Engineer: How does an antibody grip a mostly helical surface where leucines and valines lie among glutamines and charged side chains? Covering the greasy parts risks stripping water from their polar neighbours. The target is a DUF1843 domain-containing protein, and the binder is an Fv, numbered sequentially along each chain.

Target: MENESTLEHETTLEHALDVAKANHKQAQKLLEQAIAANASGDVTDQRVEQLRGLLTVATEDLQRVMREQ

Starting design: VH: QVQLQQSGPRLVRPSQTLSLTCAISGDSVSSSDIYWSWIRQSPSRGLEWLGRTYKSSRWKNDYAVSVKSRITVNPDTSRNQFTLQLNSVTPEDTALYYCARESAESSGSLLYYFDYWGQGTLVTVSS VL: QSALTQPASVSGSPGQSITISCTGTSSDVLFLMLVNWYQQHPDKAPKVLLYEASKRPSGVSSRFSGSKSGNTASLTISGLQAEDQADYHCSSDTPNDNWVFGGGTKLTVL

Analyst: Buried polar groups generally need partners to replace that water. Every structure and binding effect here is computed, not measured.

Engineer: Would heavy-chain Ser56Thr, in CDR-H2, be preferred over the starting design?

Analyst: The start has no reliable pose, so its residues' contacts are unknown. Neither design is predicted to bind better, and the pose stays uncertain with the added methyl.

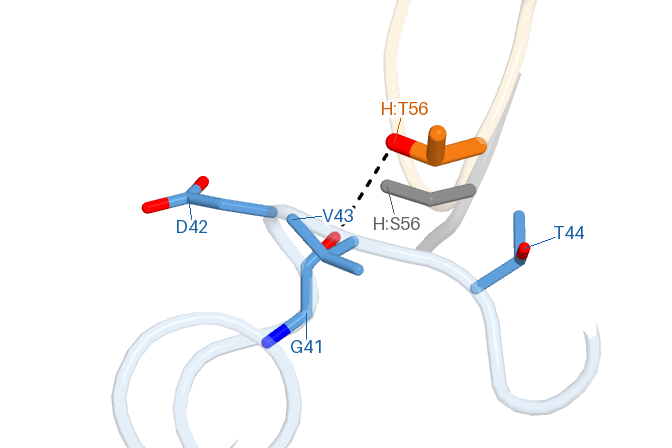
Heavy-chain Ser56Thr with target Gly41 through Thr44, showing the old side chain in gray, the new in orange and target residues in blue. In every panel, a dashed line is a polar contact in that particular model; the description keeps to bonds found in a majority of the models.

Engineer: How does heavy-chain Tyr112Phe, removing a hydroxyl in CDR-H3, change binding?

Analyst: It leaves predicted binding as is, with the pose still unresolved.

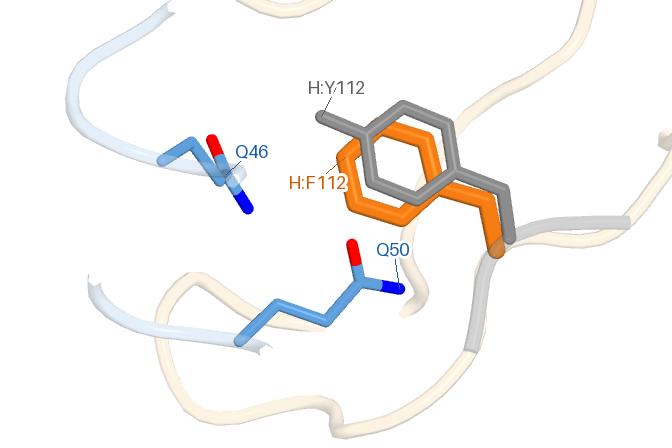
Heavy-chain Tyr112Phe with target Gln46 and Gln50.

Engineer: What consequence does heavy-chain Lys60Tyr have in CDR-H2?

Analyst: Predicted binding becomes weaker. Losing the positive charge may matter, but there are no dependable contacts to check.

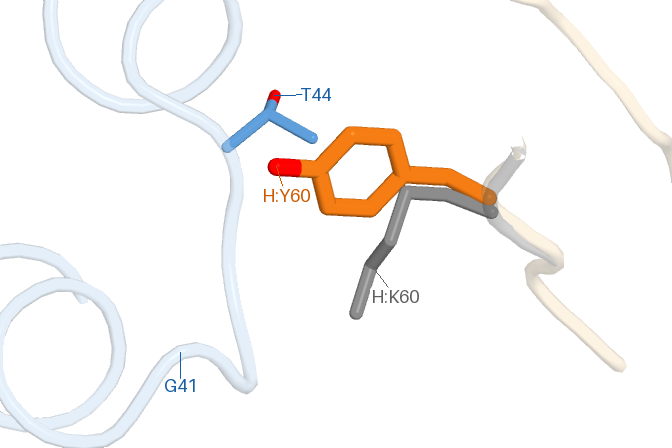
Heavy-chain Lys60Tyr with target Gly41 and Thr44, the old binder overlaid on the new pose.

Engineer: Would light-chain Asp97Tyr, in CDR-L3, be preferred?

Analyst: No, acid and aromatic ring are predicted to do about equally well, and neither gives a settled pose.

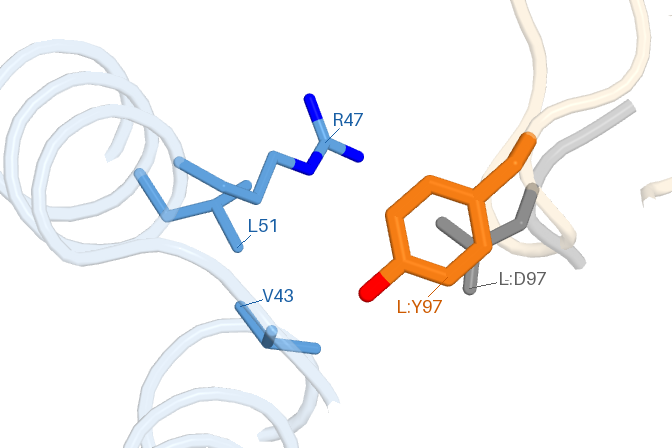
Light-chain Asp97Tyr with target Val43, Arg47 and Leu51.

Engineer: Briefly, how does heavy-chain Arg58Asn, in CDR-H2, change binding?

Analyst: Computed binding holds level despite the lost charge. The placement remains unclear.

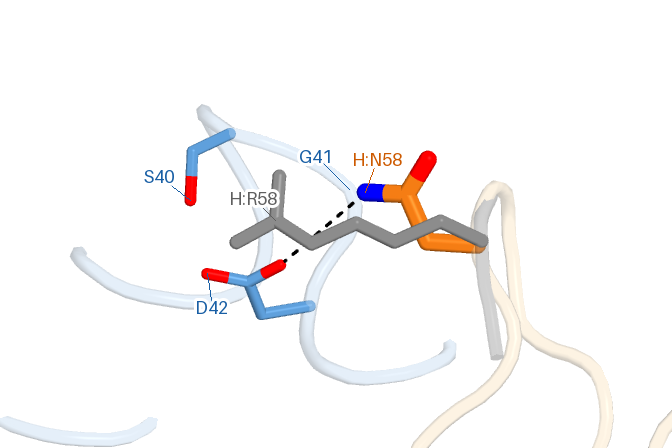
Heavy-chain Arg58Asn with target Ser40, Gly41 and Asp42.

Engineer: What follows from light-chain Leu32Asp, in CDR-L1?

Analyst: Modelled binding weakens. The position may prefer a hydrophobic side chain, though no trustworthy pose shows why.

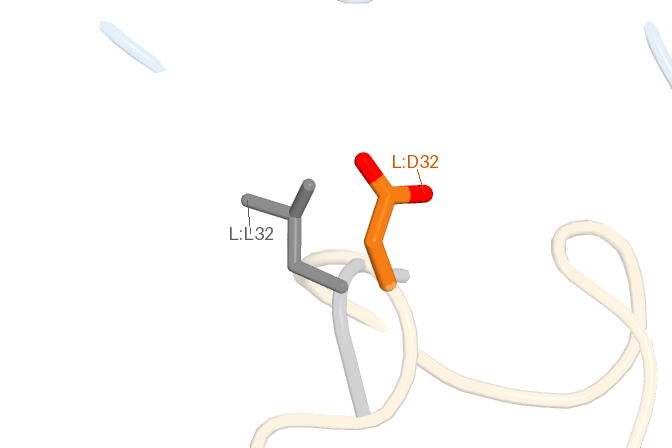
Light-chain Leu32Asp, the old binder overlaid on the new pose.

Engineer: Would heavy-chain Arg58Lys, keeping the charge, engage the target better?

Analyst: No, the prediction favors neither. Like asparagine, lysine leaves the pose undetermined.

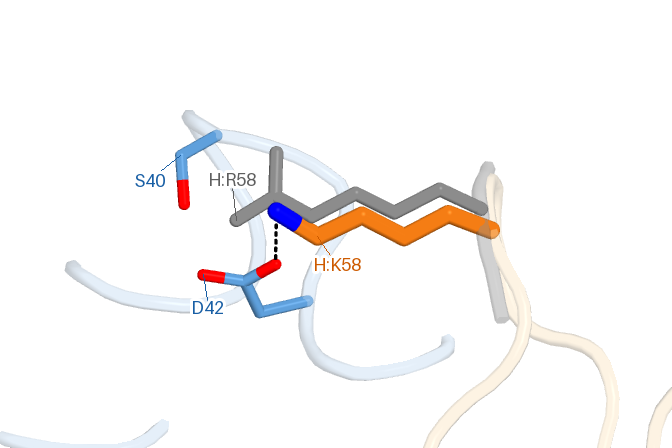
Heavy-chain Arg58Lys with target Ser40 and Asp42.

Engineer: How do heavy-chain Asp33Asn in CDR-H1 and Leu110Ser in CDR-H3 together change binding?

Analyst: They erode predicted binding. With two swaps and no credible pose, neither can be singled out. The start remains the best design so far.

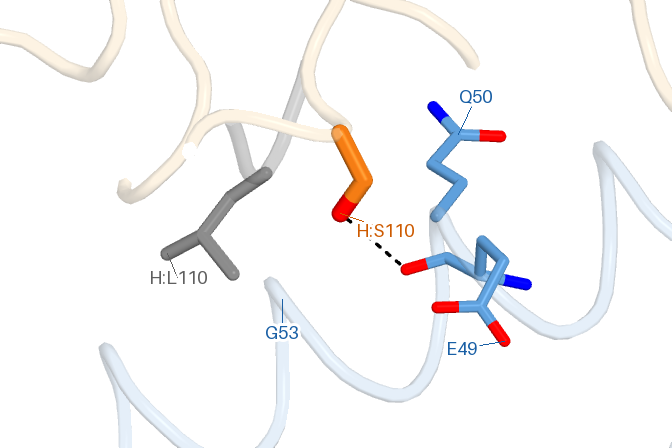
Heavy-chain Leu110Ser with target Glu49, Gln50 and Gly53, the old binder overlaid on the new pose.

Engineer: What consequence do light-chain Asp93Glu and Pro95Asp have together in CDR-L3?

Analyst: Predicted binding becomes stronger, and both carry forward. There is now a defined pose, in which light-chain Glu93 forms a salt bridge with target Arg47 and light-chain Asp95 hydrogen-bonds to target Gln26. Longer reach and a new polar partner may both help, but this variant cannot separate them.

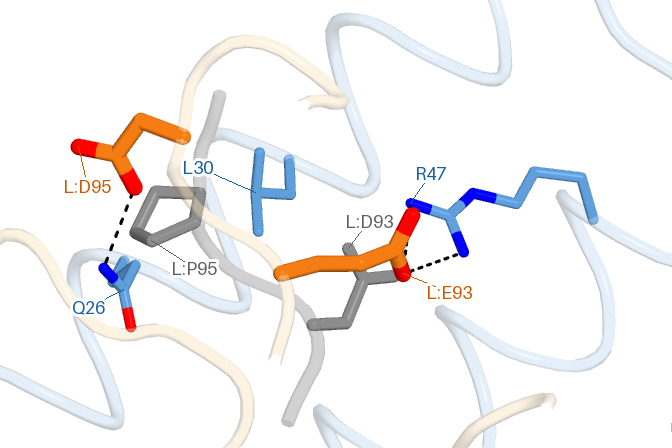
Light-chain Asp93Glu and Pro95Asp with target Gln26, Leu30 and Arg47.

Engineer: Would heavy-chain Leu111Ser be preferred over the best design so far?

Analyst: This CDR-H3 leucine only grazes target Gln50. Neither design is predicted to bind better, so leucine stays. Serine grazes the same residue, while light-chain Phe31 loses contact with target Leu51. The leucine seems to contribute little in this setting.

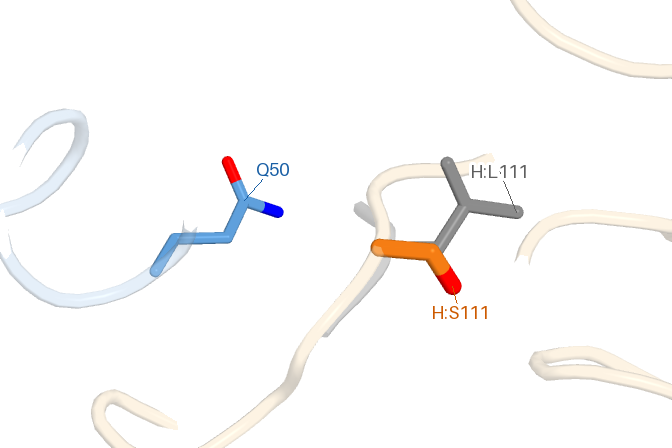
Heavy-chain Leu111Ser with target Gln50.

Engineer: Explain how heavy-chain Tyr112Asn changes binding.

Analyst: The tyrosine hydrogen-bonds to target Gln46 and lies against target Gln50. The swap boosts predicted binding greatly and is kept. Asparagine hydrogen-bonds to target Gln50 instead. A compact amide probably suits this glutamine pair better than a bulky ring. That fits phenylalanine making no difference, although that comparison uses the starting design.

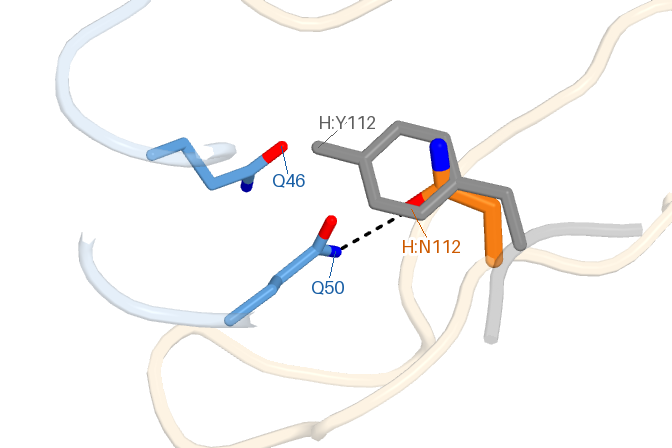
Heavy-chain Tyr112Asn with target Gln46 and Gln50.

Engineer: What does light-chain Leu32Val do to binding?

Analyst: The leucine nestles against target Asn23, Leu54 and Ala58. Predicted binding becomes weaker, so the swap is dropped. Valine holds no lasting contact, and heavy-chain Leu110 loses target Leu54. Since aspartate also fares worse, this position probably needs both hydrophobicity and reach.

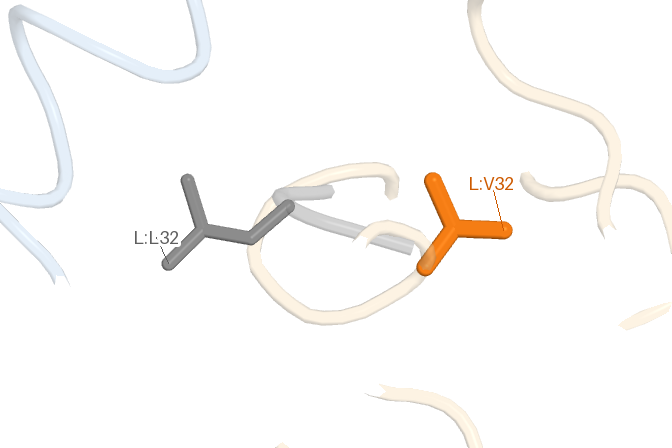
Light-chain Leu32Val, the old binder overlaid on the new pose.

Engineer: Would a variant combining heavy-chain Leu111Ser and light-chain Trp99Thr be preferred?

Analyst: The leucine now rests on target Leu54, while the CDR-L3 tryptophan has no consistent target contact. Predicted binding is about the same, so neither swap is kept. Serine brushes target Gln50, and threonine finds no steady partner.

Elsewhere, heavy-chain Tyr35 and Tyr54 pick up target Thr44, and light-chain Val29 reaches target Val19. Heavy-chain Ser57 loses its backbone hydrogen bond to target Gly41, and some packing on target Leu54 and Ala58 goes. These shifts may cancel.

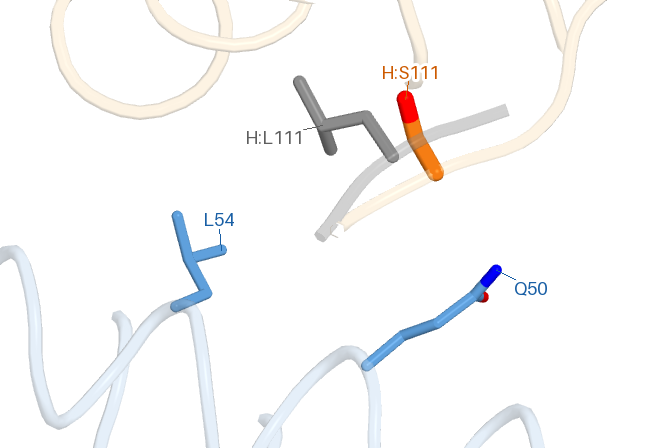
Heavy-chain Leu111Ser with target Gln50 and Leu54.

Engineer: How does light-chain Glu93Val change binding?

Analyst: The glutamate forms a salt bridge with target Arg47. The swap leaves computed binding as is, and glutamate stays. Valine makes no stable contact, and some packing on target Leu30 and Ala58 is lost. However, heavy-chain Tyr54 gains a hydrogen bond to the backbone of target Asp42, and light-chain Met33 and Leu34 meet target Val57 and Leu54, respectively. The bridge appears dispensable, perhaps because these compensate.

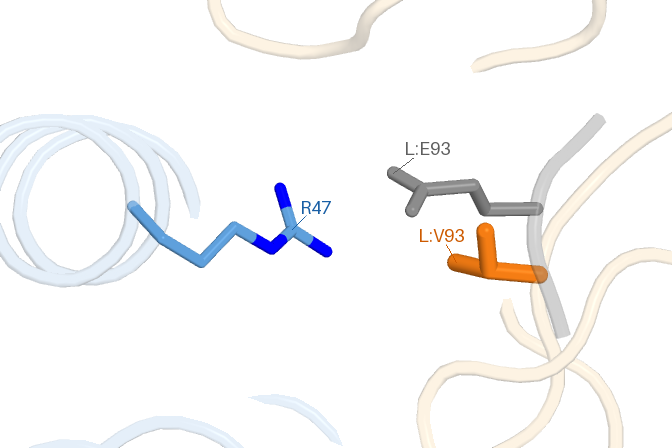
Light-chain Glu93Val with target Arg47.

Engineer: What consequence does heavy-chain Ala104Leu have?

Analyst: This CDR-H3 alanine just skims target Gln46 and Gln50. Modelled binding becomes weaker, so alanine remains. Leucine presses against both glutamines, and may crowd them or shield their amides from water without offering a hydrogen bond.

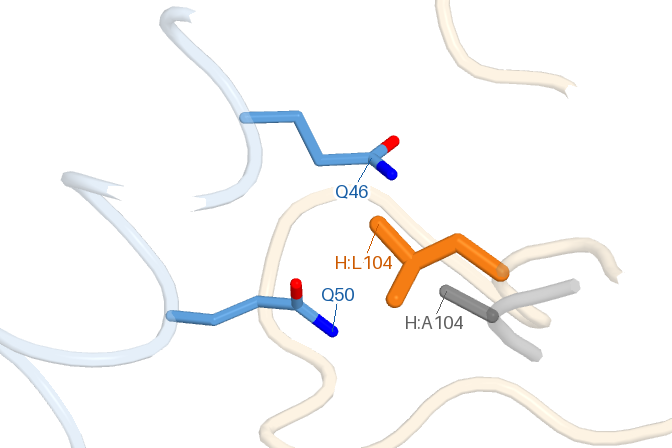
Heavy-chain Ala104Leu with target Gln46 and Gln50.

Engineer: Would heavy-chain Leu111Ser alone be preferred, now that its neighbour is Asn112?

Analyst: The leucine sits against target Leu54. Yes, this variant is predicted to bind better and becomes the best design so far. Serine only brushes target Gln50, but light-chain Val29 gains target Val19 and Asn23, and light-chain Leu30 also meets that asparagine. The losses are a hydrogen bond from heavy-chain Ser57 to target Gly41, heavy-chain Leu110's contact with target Leu54, and light-chain Leu32's with target Ala58.

The smaller residue may let CDR-L1 settle differently. Its two neutral results suggest that the benefit depends on heavy-chain Asn112 and is offset by light-chain Trp99Thr.

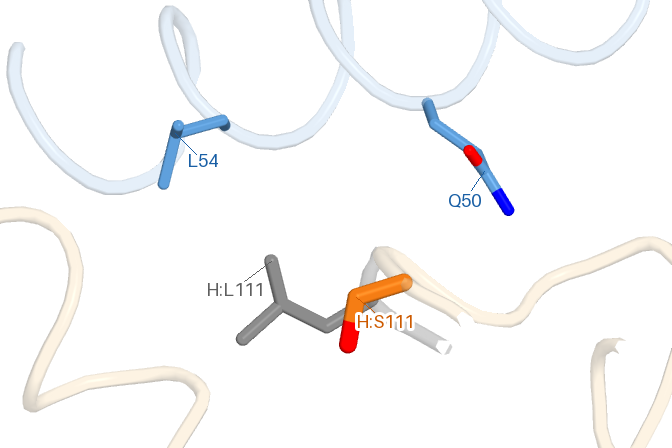
Heavy-chain Leu111Ser with target Gln50 and Leu54.

Engineer: Explain how light-chain Glu93Trp changes binding.

Analyst: The glutamate still pairs with target Arg47. The swap erodes predicted binding and is dropped. Tryptophan lies against the arginine without balancing its charge. Heavy-chain Tyr35 and Tyr54 gain target Thr44, and light-chain Phe31 gains target Gln26, but heavy-chain Ser57 loses its backbone bond and packing with target Gly41. Since valine is tolerated in a closely related design, bulk is a likelier cause than lost charge alone.

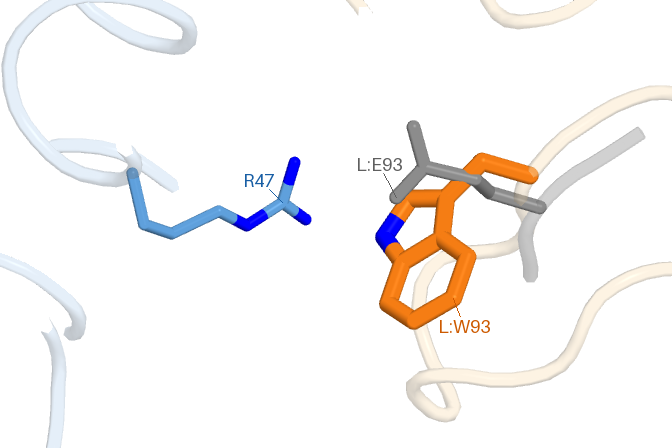
Light-chain Glu93Trp with target Arg47.

Engineer: Which design ranks best overall?

Analyst: The one carrying light-chain Asp93Glu and Pro95Asp with heavy-chain Leu111Ser and Tyr112Asn. It is predicted to bind far better than the start, and its interface is modelled with confidence.

Final design: VH: QVQLQQSGPRLVRPSQTLSLTCAISGDSVSSSDIYWSWIRQSPSRGLEWLGRTYKSSRWKNDYAVSVKSRITVNPDTSRNQFTLQLNSVTPEDTALYYCARESAESSGSLSNYFDYWGQGTLVTVSS VL: QSALTQPASVSGSPGQSITISCTGTSSDVLFLMLVNWYQQHPDKAPKVLLYEASKRPSGVSSRFSGSKSGNTASLTISGLQAEDQADYHCSSETDNDNWVFGGGTKLTVL

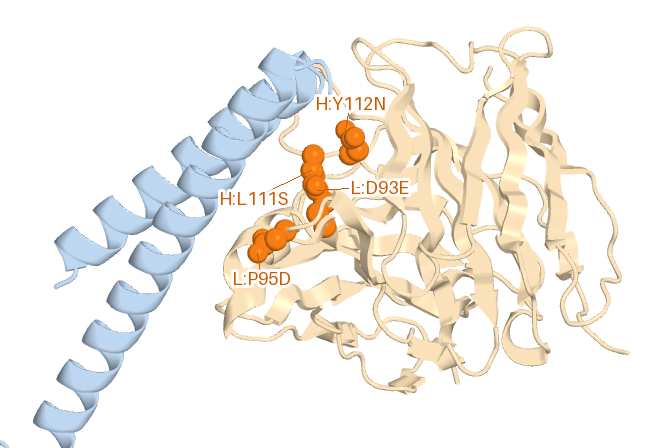
The whole final complex, with the target pale blue, the binder pale orange and side chains that differ from the start as orange spheres.

Engineer: What does this target want from a binder?

Analyst: The predictions favor small CDR-H3 side chains near target Gln46 and Gln50: heavy-chain Asn112 for its hydrogen bond, Ser111 alongside it, and Ala104. Nearby, heavy-chain Asp33 and Leu110 rest on target Gln46 and Gly53, respectively.

They favor a hydrophobic CDR-L1 along the helices. Light-chain Val29, Leu30, Phe31 and Leu34 cover a patch including target Val19, Ala27, Leu30 and Leu54, while light-chain Met33 lies against target Asp61.

The polar groups get complementary partners. Light-chain Glu93 and Asp97 pair with target Arg47, and light-chain Asp95 bonds to target Gln26. Heavy-chain Ser56 and Ser57 bond to the backbone of target Gly41, while heavy-chain Arg58 and Lys60 pair with target Asp42. Not every charge looks essential, since light-chain positions 93 and 97 and heavy-chain position 58 each tolerate an uncharged residue in earlier designs.

The predictions disfavor leucine at heavy-chain 104, tyrosine at heavy-chain 60 or 112, and tryptophan at light-chain 93. They also disfavor replacing light-chain Leu32 with valine or aspartate, even though it is not among the final design's main contacts.